The binder sits on a mostly helical face of the target, with one strand residue and a couple of loop stretches at its edges. This face is mixed: greasy and aromatic side chains lie close to amides, a histidine and charges of both signs, so a good binder has to match polarity as well as shape. The target is a PIN domain-containing protein from Gammaproteobacteria, and the binder is a small helical minibinder. Everything here, structures and outcomes alike, comes from a structural model; the effects are plausible but nobody has measured them.

Target sequence: MLDDLLRRYRRAGVMLDTNLLVMYLIGVYDKELVPQFKRTEKYSVDDFEFLEFYVGQFDKLIVTPHVLAETWNFIEKIPKHQFDDFLSKVVPHIEVFEEEYVNKKTLLSSKGFSYIGITDMAVIQAAKSKKCFVITDDLRAYTHFFENGVETININHLRTI

Starting design: QKLTKKEKEERLKILEKLIKVPKLKRFAKQVYDFVKEHSEEEDAKQVIDYEISIILELYKKLQ

Here is the predicted structure of the unmutated complex.
Amino acid sequence: MLDDLLRRYRRAGVMLDTNLLVMYLIGVYDKELVPQFKRTEKYSVDDFEFLEFYVGQFDKLIVTPHVLAETWNFIEKIPKHQFDDFLSKVVPHIEVFEEEYVNKKTLLSSKGFSYIGITDMAVIQAAKSKKCFVITDDLRAYTHFFENGVETININHLRTI
Amino acid sequence: QKLTKKEKEERLKILEKLIKVPKLKRFAKQVYDFVKEHSEEEDAKQVIDYEISIILELYKKLQ
């Protein structure tokens, strides 16, 4: 499963949902902070190390503006005295993400928008456009992606082996 | 498709057993909570059954 996805999607890249992108960026700053930071407290250092290793094998990590904005709202809760150091380590990683913009008209007119919402619909449309796959920790989001033909993996598939 | 009431109870029983396996607990709990809260949503049955099939494959490898 993991090697097949890497082989098929190495060049097209991978997307993370908001929960996983928060964990990724917190961990890039300080992996020991991952289990200590409120938003990421359900994740371990091992979860971050695996995600970093796996994602790092793809040619690109793709974000939508919506996921990036949501992610930033959570990471701004880092204590103010650490925030400049955090920025210096994290901004260079964000700068190399590929950003895929999906126009609001496309999102609002897409089938299922009323129950999928703007952020998940943007992930769906971006993943279709870039022909990439998505990693998530949210089975409701997973269901929406499945319904829309987006190749998706539950991060828990990755942890047990 | 969505789960019937009987199908929901059957999946919860399976997941309750899988939660007791330490290496599967987190994954089994994720699916258990999804069944409890979202089993009646469109396409929930397909997702739930797929996730359970993966947990069961992992369980076989642990034996």

In the starting design, helix 2 of the binder brings Arg26, Phe27, Gln30, Phe34 and His38 to the target. Arg26 pairs with target Asp47, Phe27 covers Asn156 and His157, Gln30 hydrogen-bonds around Asp137, Asn154 and Asn156, and Phe34 lies on Leu139 and Arg140. Helix 3 adds Gln46 and Val47 near Phe146, Tyr142 and Thr143, then Tyr50, Glu51, Ile54 and Leu58 running toward His157 and Thr160. In the loop between these helices, binder Glu41 forms a salt bridge with target Arg140, while binder Asp43 sits near target Glu147, a like charge.

Each edit below is made on the best design so far.

**p.Phe27Trp on the starting design**

The p.Phe27Trp variant is predicted to keep the affinity of the best design so far, so the starting design stays in place. Phe27, on helix 2 of the binder, rests against target Asn156 and His157. Trp27 covers the same pair and also reaches Thr160. Both side chains are large and aromatic, which probably explains why the swap is tolerated here; the extra contact with Thr160 brings no visible gain.

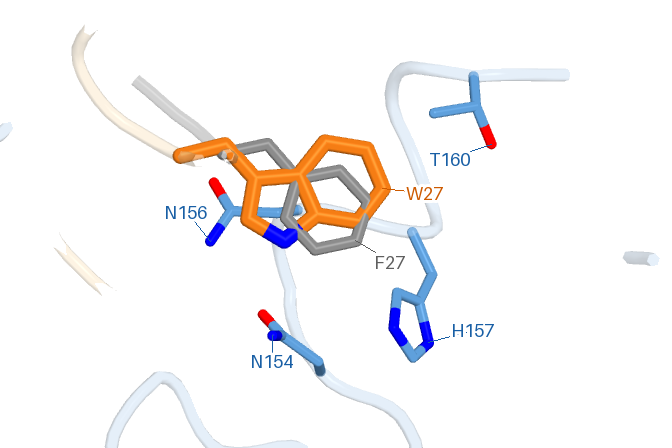
Close-up of p.Phe27Trp, with the old side chain in gray, the new one in orange and target residues Asn154, Asn156, His157 and Thr160 in blue. Here and below, any dashes link polar atoms that lie close in one sampled model; some don't hold up in repeat predictions, and the text doesn't count them.

**p.Lys60Glu**

There is reason to expect that p.Lys60Glu makes binding to the target neither stronger nor weaker, and the edit is not carried forward. Residue 60 is near the end of helix 3 in the binder. Neither the lysine nor the glutamate holds a steady contact with the target. Reversing a charge can matter a great deal inside an interface, but this position seems to lie outside it.

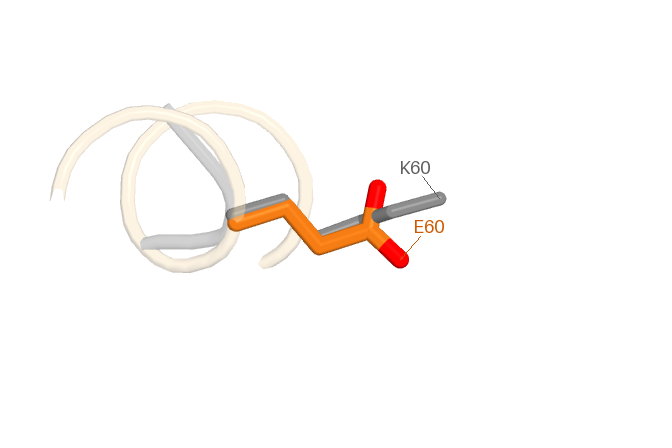
Close-up of p.Lys60Glu, with the old binder laid onto the new pose and no target residue close enough to be drawn.

**p.Ile54Asn**

The p.Ile54Asn variant looks like a better binder than the best design so far in the model, and it becomes the new best. Ile54, on helix 3, sits against target His157, and Asn54 keeps that contact. Elsewhere the changes are mixed: binder Gln30 now packs against Asn156 but loses its hydrogen bond to the side chain of Asp137, and binder Glu51 loses its hydrogen bond to His157. A likely reason for the gain is polarity, since a small amide suits a polar histidine ring better than a greasy branched side chain does.

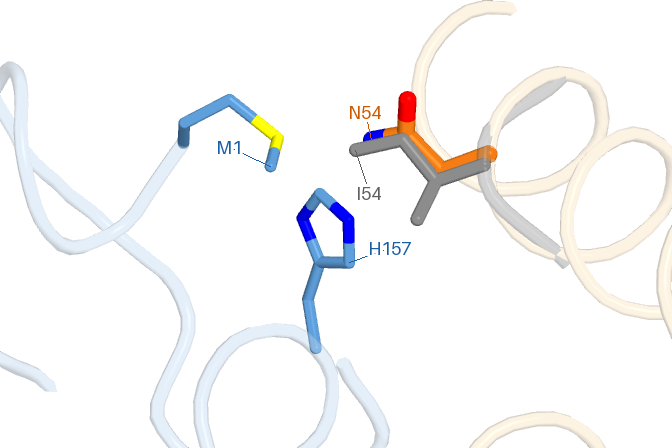
Close-up of p.Ile54Asn, with target residues Met1 and His157.

**p.Asn54Lys**

In the model, p.Asn54Lys likely disfavors complex formation, and by a large margin. Asn54 stays. Before the edit, Asn54 lies against target His157. With Lys54, the model no longer settles on a placement of the binder that it trusts, so there are no new contacts to read. Lysine is polar too, but it is much longer than asparagine and carries a full positive charge; one or both of these probably make it a poor fit beside His157.

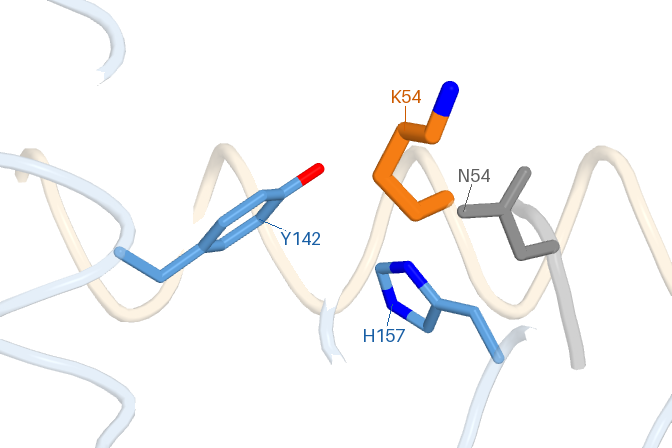
Close-up of p.Asn54Lys, with target residues Tyr142 and His157.

**p.Val31Ser**

Scoring p.Val31Ser suggests much poorer binding to the target, so Val31 is kept. This residue is on helix 2 of the binder and only grazes target Leu139. With Ser31, the predicted complex loses its definition. The edit trades a greasy side chain for a smaller, polar one, but such a light contact can't account for so large a drop. Val31 may matter more to the binder's own packing, though the contacts with the target don't show that.

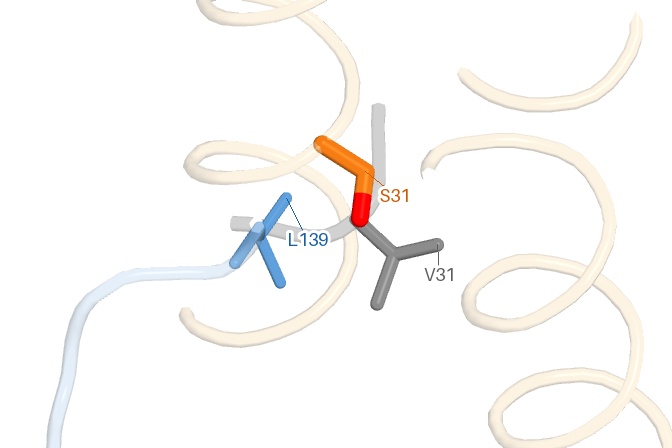
Close-up of p.Val31Ser, with target residue Leu139.

**p.Asp49Glu**

The p.Asp49Glu variant is predicted to gain affinity for the target, and it becomes the new best, joining Asn54. Residue 49 is on helix 3 of the binder, and neither the aspartate nor the glutamate makes a steady contact with the target. The one listed change elsewhere is a loss: binder Arg26 gives up its hydrogen bond to the backbone of target Lys42. Glutamate keeps the negative charge and is slightly longer, but the contacts don't explain the gain.

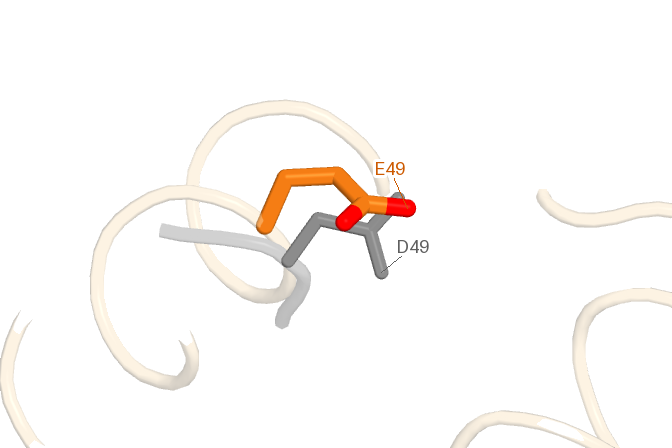
Close-up of p.Asp49Glu, with no target residue close enough to be drawn.

**p.Phe27Trp again, with Asn54 and Glu49 in place**

There is reason to expect that p.Phe27Trp now makes binding to the target much weaker, so Phe27 remains. As before, Phe27 covers target Asn156 and His157. This time the model finds no dependable placement for the Trp27 version, whereas on the starting design the same edit is neutral. The larger tryptophan may have less room in the updated design, but that is a guess. The safer lesson is that the effect of an edit depends on the design around it.

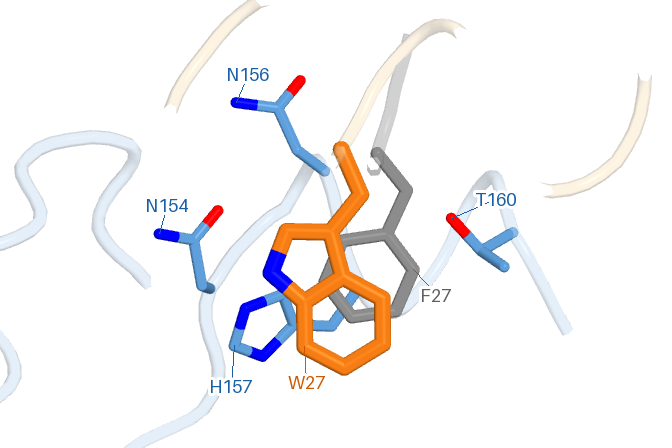
Close-up of p.Phe27Trp in the updated design, with target residues Asn154, Asn156, His157 and Thr160.

**p.Gln30Phe**

The p.Gln30Phe variant looks like a far worse binder than the best design so far in the model, and it is dropped. Gln30 is a busy residue on helix 2. Its side chain hydrogen-bonds to the backbone of target Asp137 and to Asn154 and Asn156, and it also packs against Leu139 and Asn156. With Phe30, the predicted pose becomes unreliable. Phenylalanine could still offer greasy contact, but it can't replace the amide's hydrogen bonds, which is the likely reason it fails among these polar partners.

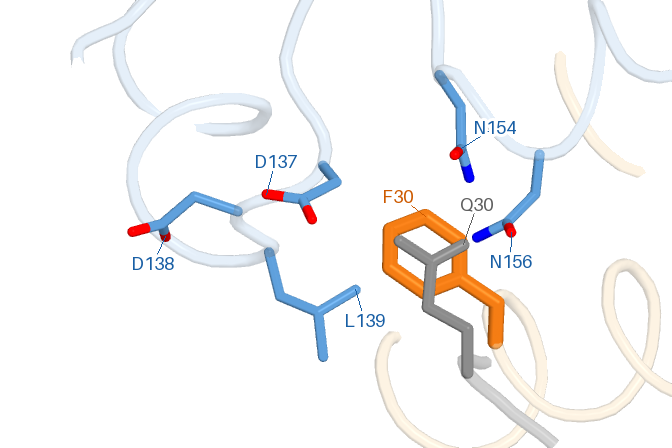
Close-up of p.Gln30Phe, with target residues Asp137, Asp138, Leu139, Asn154 and Asn156.

**p.Lys23Gln**

By prediction, p.Lys23Gln leaves complex formation unaffected, and Lys23 stays in the best design so far. The residue is at the start of the contacting stretch of helix 2, where the lysine has only a slight contact with target Thr160. Gln23 has the same slight contact. Removing the positive charge seems to cost nothing, probably because the side chain does so little at the interface.

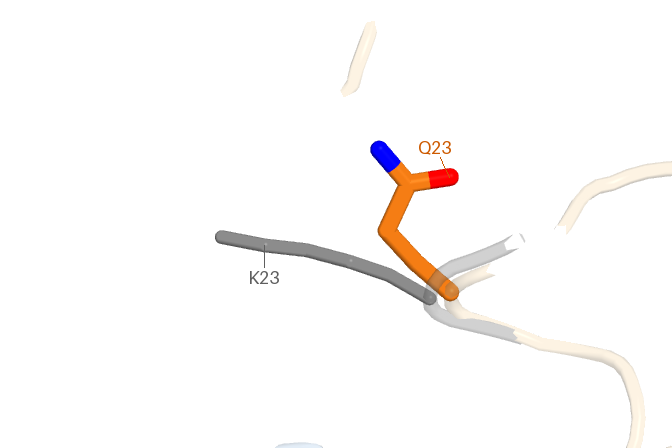
Close-up of p.Lys23Gln, with no target residue close enough to be drawn.

**p.Arg26Asn**

Scoring p.Arg26Asn suggests poorer binding to the target, so Arg26 is kept. In the best design so far, this helix 2 arginine forms a salt bridge with target Asp47, and it both hydrogen-bonds to and packs against Asn156. It also sits close to target Arg159, a like charge. Asn26 escapes that clash of charges but keeps only a faint contact with Asn156. Asparagine is short and neutral, so the loss of the salt bridge with Asp47 probably outweighs any relief near Arg159.

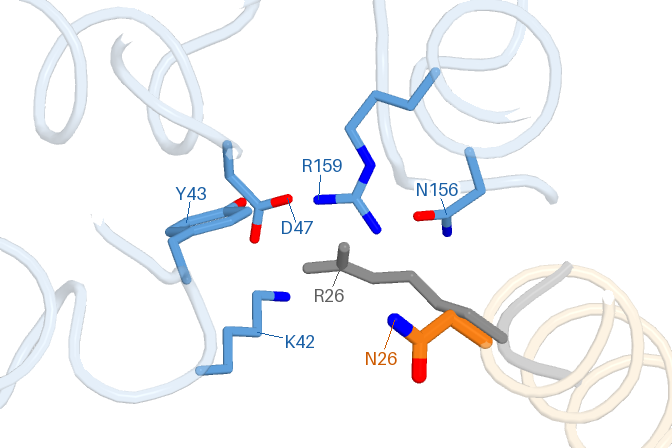
Close-up of p.Arg26Asn, with target residues Lys42, Tyr43, Asp47, Asn156 and Arg159.

**p.Lys23Glu**

The p.Lys23Glu variant is predicted to keep the affinity of the best design so far, and again Lys23 is retained. The slight contact between this helix 2 residue and target Thr160 is the same with glutamate as with lysine. Positive, neutral and negative side chains all score alike here, which suggests that charge at position 23 matters little to this target.

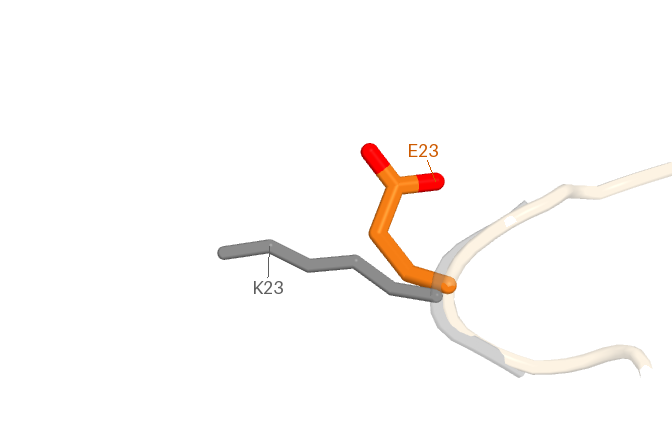
Close-up of p.Lys23Glu, with no target residue close enough to be drawn.

**p.Phe34Tyr**

There is reason to expect that p.Phe34Tyr makes binding to the target weaker, so Phe34 stays. Phe34, on helix 2, packs against target Leu139 and Arg140. Tyr34 keeps both contacts and adds a hydrogen bond to Thr143. Elsewhere, binder Glu51 gains contact with Leu139, while binder Gln46 loses its contact with Phe146. That lost contact may be part of the cost, but the local contacts look better on paper and don't explain the result.

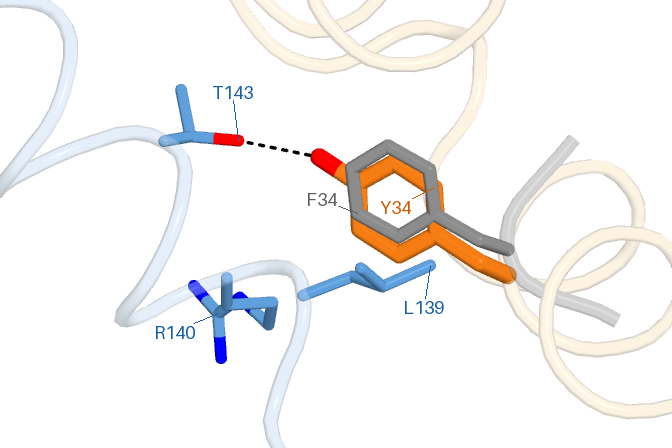
Close-up of p.Phe34Tyr, with target residues Leu139, Arg140 and Thr143.

**p.Asn54His**

The p.Asn54His variant looks like a worse binder than the best design so far in the model, and Asn54 is kept. By this stage Asn54, on helix 3, both hydrogen-bonds to and packs against target His157. His54 gives up that partner and packs against target Tyr142 instead. Histidine is polar but bulkier than asparagine, so size probably matters here as well as polarity. That also fits the poor result with the longer lysine.

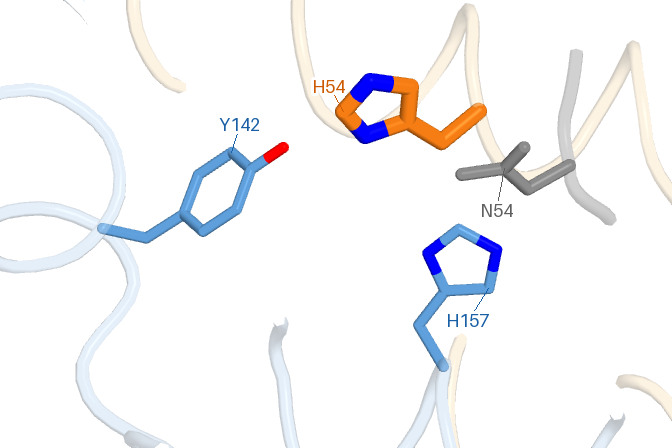
Close-up of p.Asn54His, with target residues Tyr142 and His157.

**p.Gln46Lys**

In the model, p.Gln46Lys likely leaves complex formation unaffected, and Gln46 remains in the best design so far. This residue is near the start of helix 3 and packs against target Phe146. Lys46 does the same, and its neighbor Val47 also picks up contact with Phe146. Both side chains have a flexible carbon chain that can lie on an aromatic ring, which may be why they are interchangeable. The added positive charge earns nothing visible.

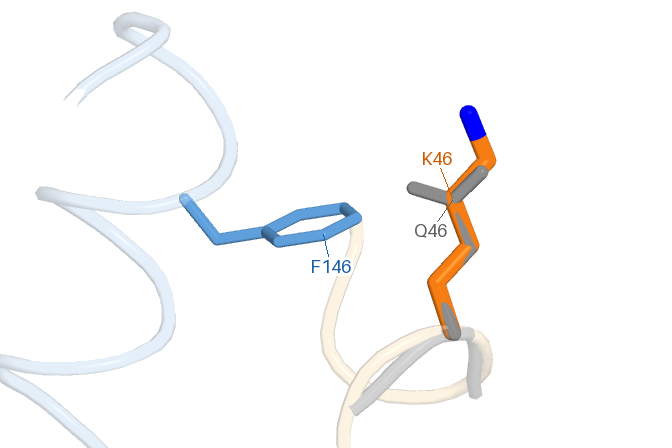
Close-up of p.Gln46Lys, with target residue Phe146.

**p.Phe27Gln**

Scoring p.Phe27Gln suggests much poorer binding to the target, so Phe27 stays. The phenylalanine lies on target Asn156 and His157. With Gln27, the model can't place the binder with any assurance. Glutamine might seem a natural match for an asparagine and a histidine, but it lacks the broad aromatic surface of phenylalanine, and that is the likely loss.

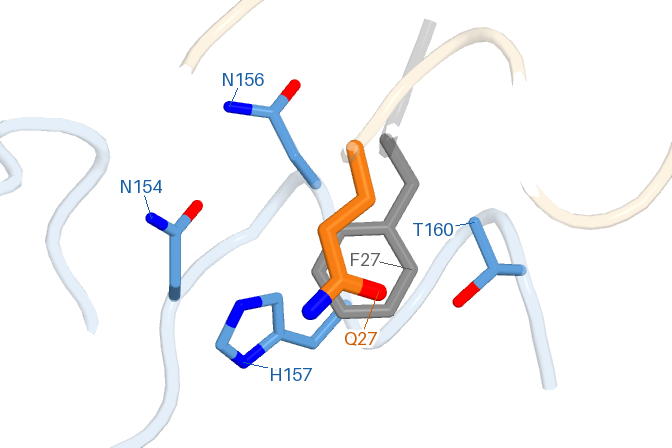
Close-up of p.Phe27Gln, with target residues Asn154, Asn156, His157 and Thr160.

**p.Leu58Tyr**

The p.Leu58Tyr variant is predicted to gain a great deal of affinity for the target, and it becomes the new best, alongside Asn54 and Glu49. Leu58, toward the end of helix 3, packs against target Thr160 and Ile161. Tyr58 keeps Thr160 but loses Ile161. Meanwhile binder Phe27 reaches Thr160 and binder Glu51 packs against Leu139. Tyrosine is larger than leucine and has a polar hydroxyl, which may suit the mixed character of threonine, though the modest change in contacts doesn't fully account for so large a gain.

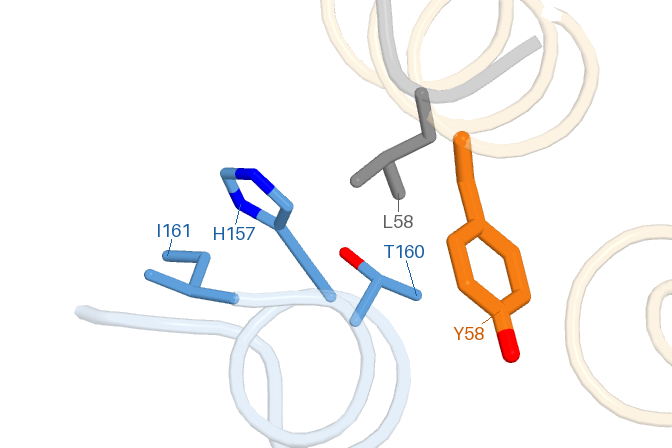
Close-up of p.Leu58Tyr, with target residues His157, Thr160 and Ile161.

**p.Phe34Tyr again, with Tyr58 in place**

There is reason to expect that p.Phe34Tyr now makes binding to the target neither stronger nor weaker, so Phe34 is left as it is. The local picture matches the earlier attempt: both side chains pack against target Leu139 and Arg140, and Tyr34 adds a hydrogen bond to Thr143. This time no contacts are lost elsewhere. The extra hydrogen bond still brings no predicted benefit, perhaps because placing a polar hydroxyl there has a cost of its own.

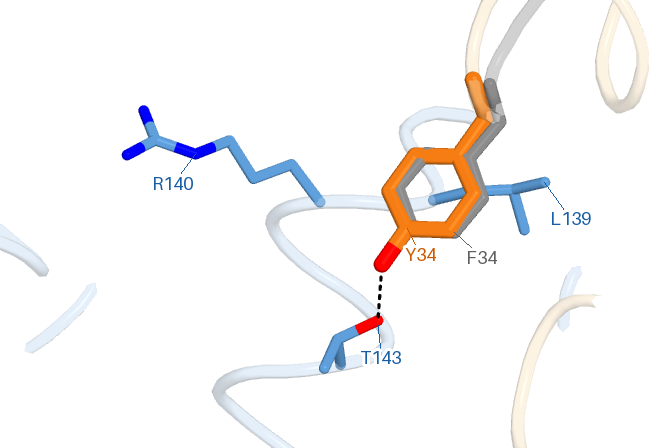
Close-up of p.Phe34Tyr in the design carrying Tyr58, with target residues Leu139, Arg140 and Thr143.

**p.Tyr50Thr**

The p.Tyr50Thr variant looks like a far worse binder than the best design so far in the model, and Tyr50 is kept. This helix 3 residue has only light contact with target Tyr142 and His157. With Thr50, the predicted complex is no longer well defined. Threonine is much smaller and has no ring, so it leaves space where the tyrosine was. Even so, the light contacts with the target don't explain a drop of this size.

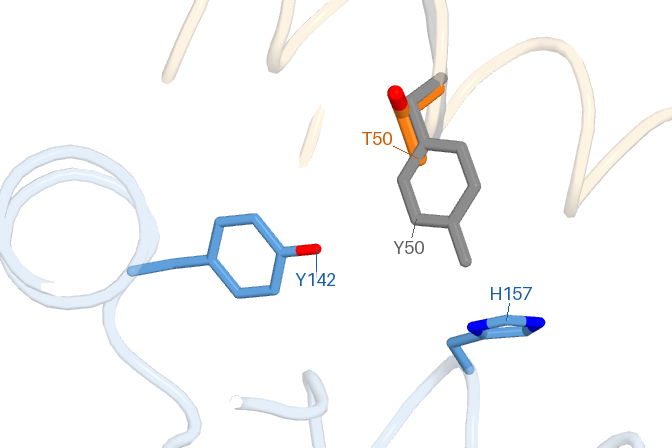
Close-up of p.Tyr50Thr, with the variant laid onto the earlier design's pose and target residues Tyr142 and His157.

**p.Phe27Tyr**

In the model, p.Phe27Tyr likely disfavors complex formation, again by a large margin, so Phe27 stays. Phe27 now packs against target Asn156, His157 and Thr160. With Tyr27, no trustworthy arrangement of the two proteins emerges. Tyrosine keeps the aromatic ring and adds only a hydroxyl, so that polar group is the likely problem, though its exact clash can't be seen without a reliable pose.

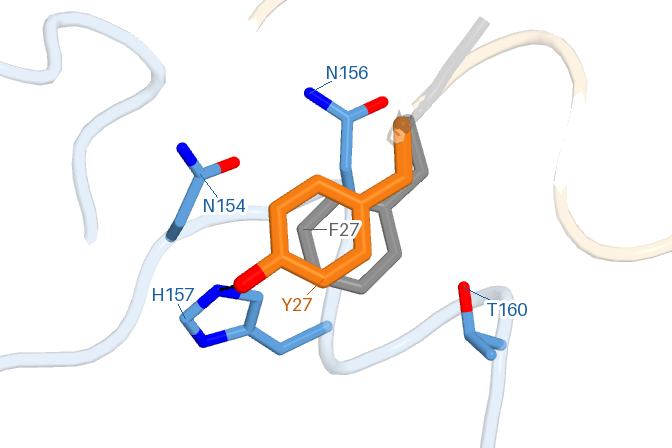
Close-up of p.Phe27Tyr, with target residues Asn154, Asn156, His157 and Thr160.

**The overall best, and what this target wants**

The overall best is the design carrying p.Ile54Asn/p.Asp49Glu/p.Leu58Tyr, predicted to bind far better than the starting design.

Final design: QKLTKKEKEERLKILEKLIKVPKLKRFAKQVYDFVKEHSEEEDAKQVIEYEISNILEYYKKLQ

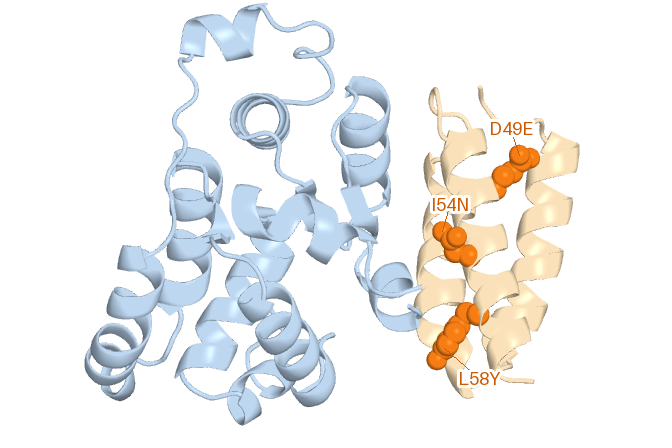
The whole final complex, with the target in pale blue, the binder in pale orange and the side chains that differ from the start as orange spheres.

The predictions favor a greasy aromatic at binder position 27, against target Asn156, His157 and Thr160. Phenylalanine is the safe choice: tryptophan is neutral in the starting design but very costly later, and glutamine and tyrosine both do badly. Position 34 also favors phenylalanine over Leu139 and Arg140; tyrosine is worse once and neutral once, despite its added hydrogen bond.

Between those aromatics, the model favors a glutamine at position 30 to hydrogen-bond with the backbone of Asp137 and with Asn154 and Asn156. At position 26 it favors a long, positive arginine that can reach Asp47. Position 54 calls for a small, neutral, polar side chain beside His157: asparagine beats isoleucine, lysine and histidine. Position 58 favors tyrosine over leucine near Thr160.

Some preferences are clear in outcome but not in cause. Glutamate beats aspartate at position 49 without touching the target, and Val31 and Tyr50 look important despite slight contacts, so it is wise not to judge a residue by its contacts alone. Positions 23, 46 and 60 tolerate the changes tried and offer little to gain from them.

What to avoid, then, is a greasy ring in place of Gln30, bulk or positive charge at position 54, and polar swaps at Phe27. The salt bridge from Glu41 to target Arg140 looks worth keeping, and Asp43 near target Glu147 looks like a possible weak spot, but neither position is tested here.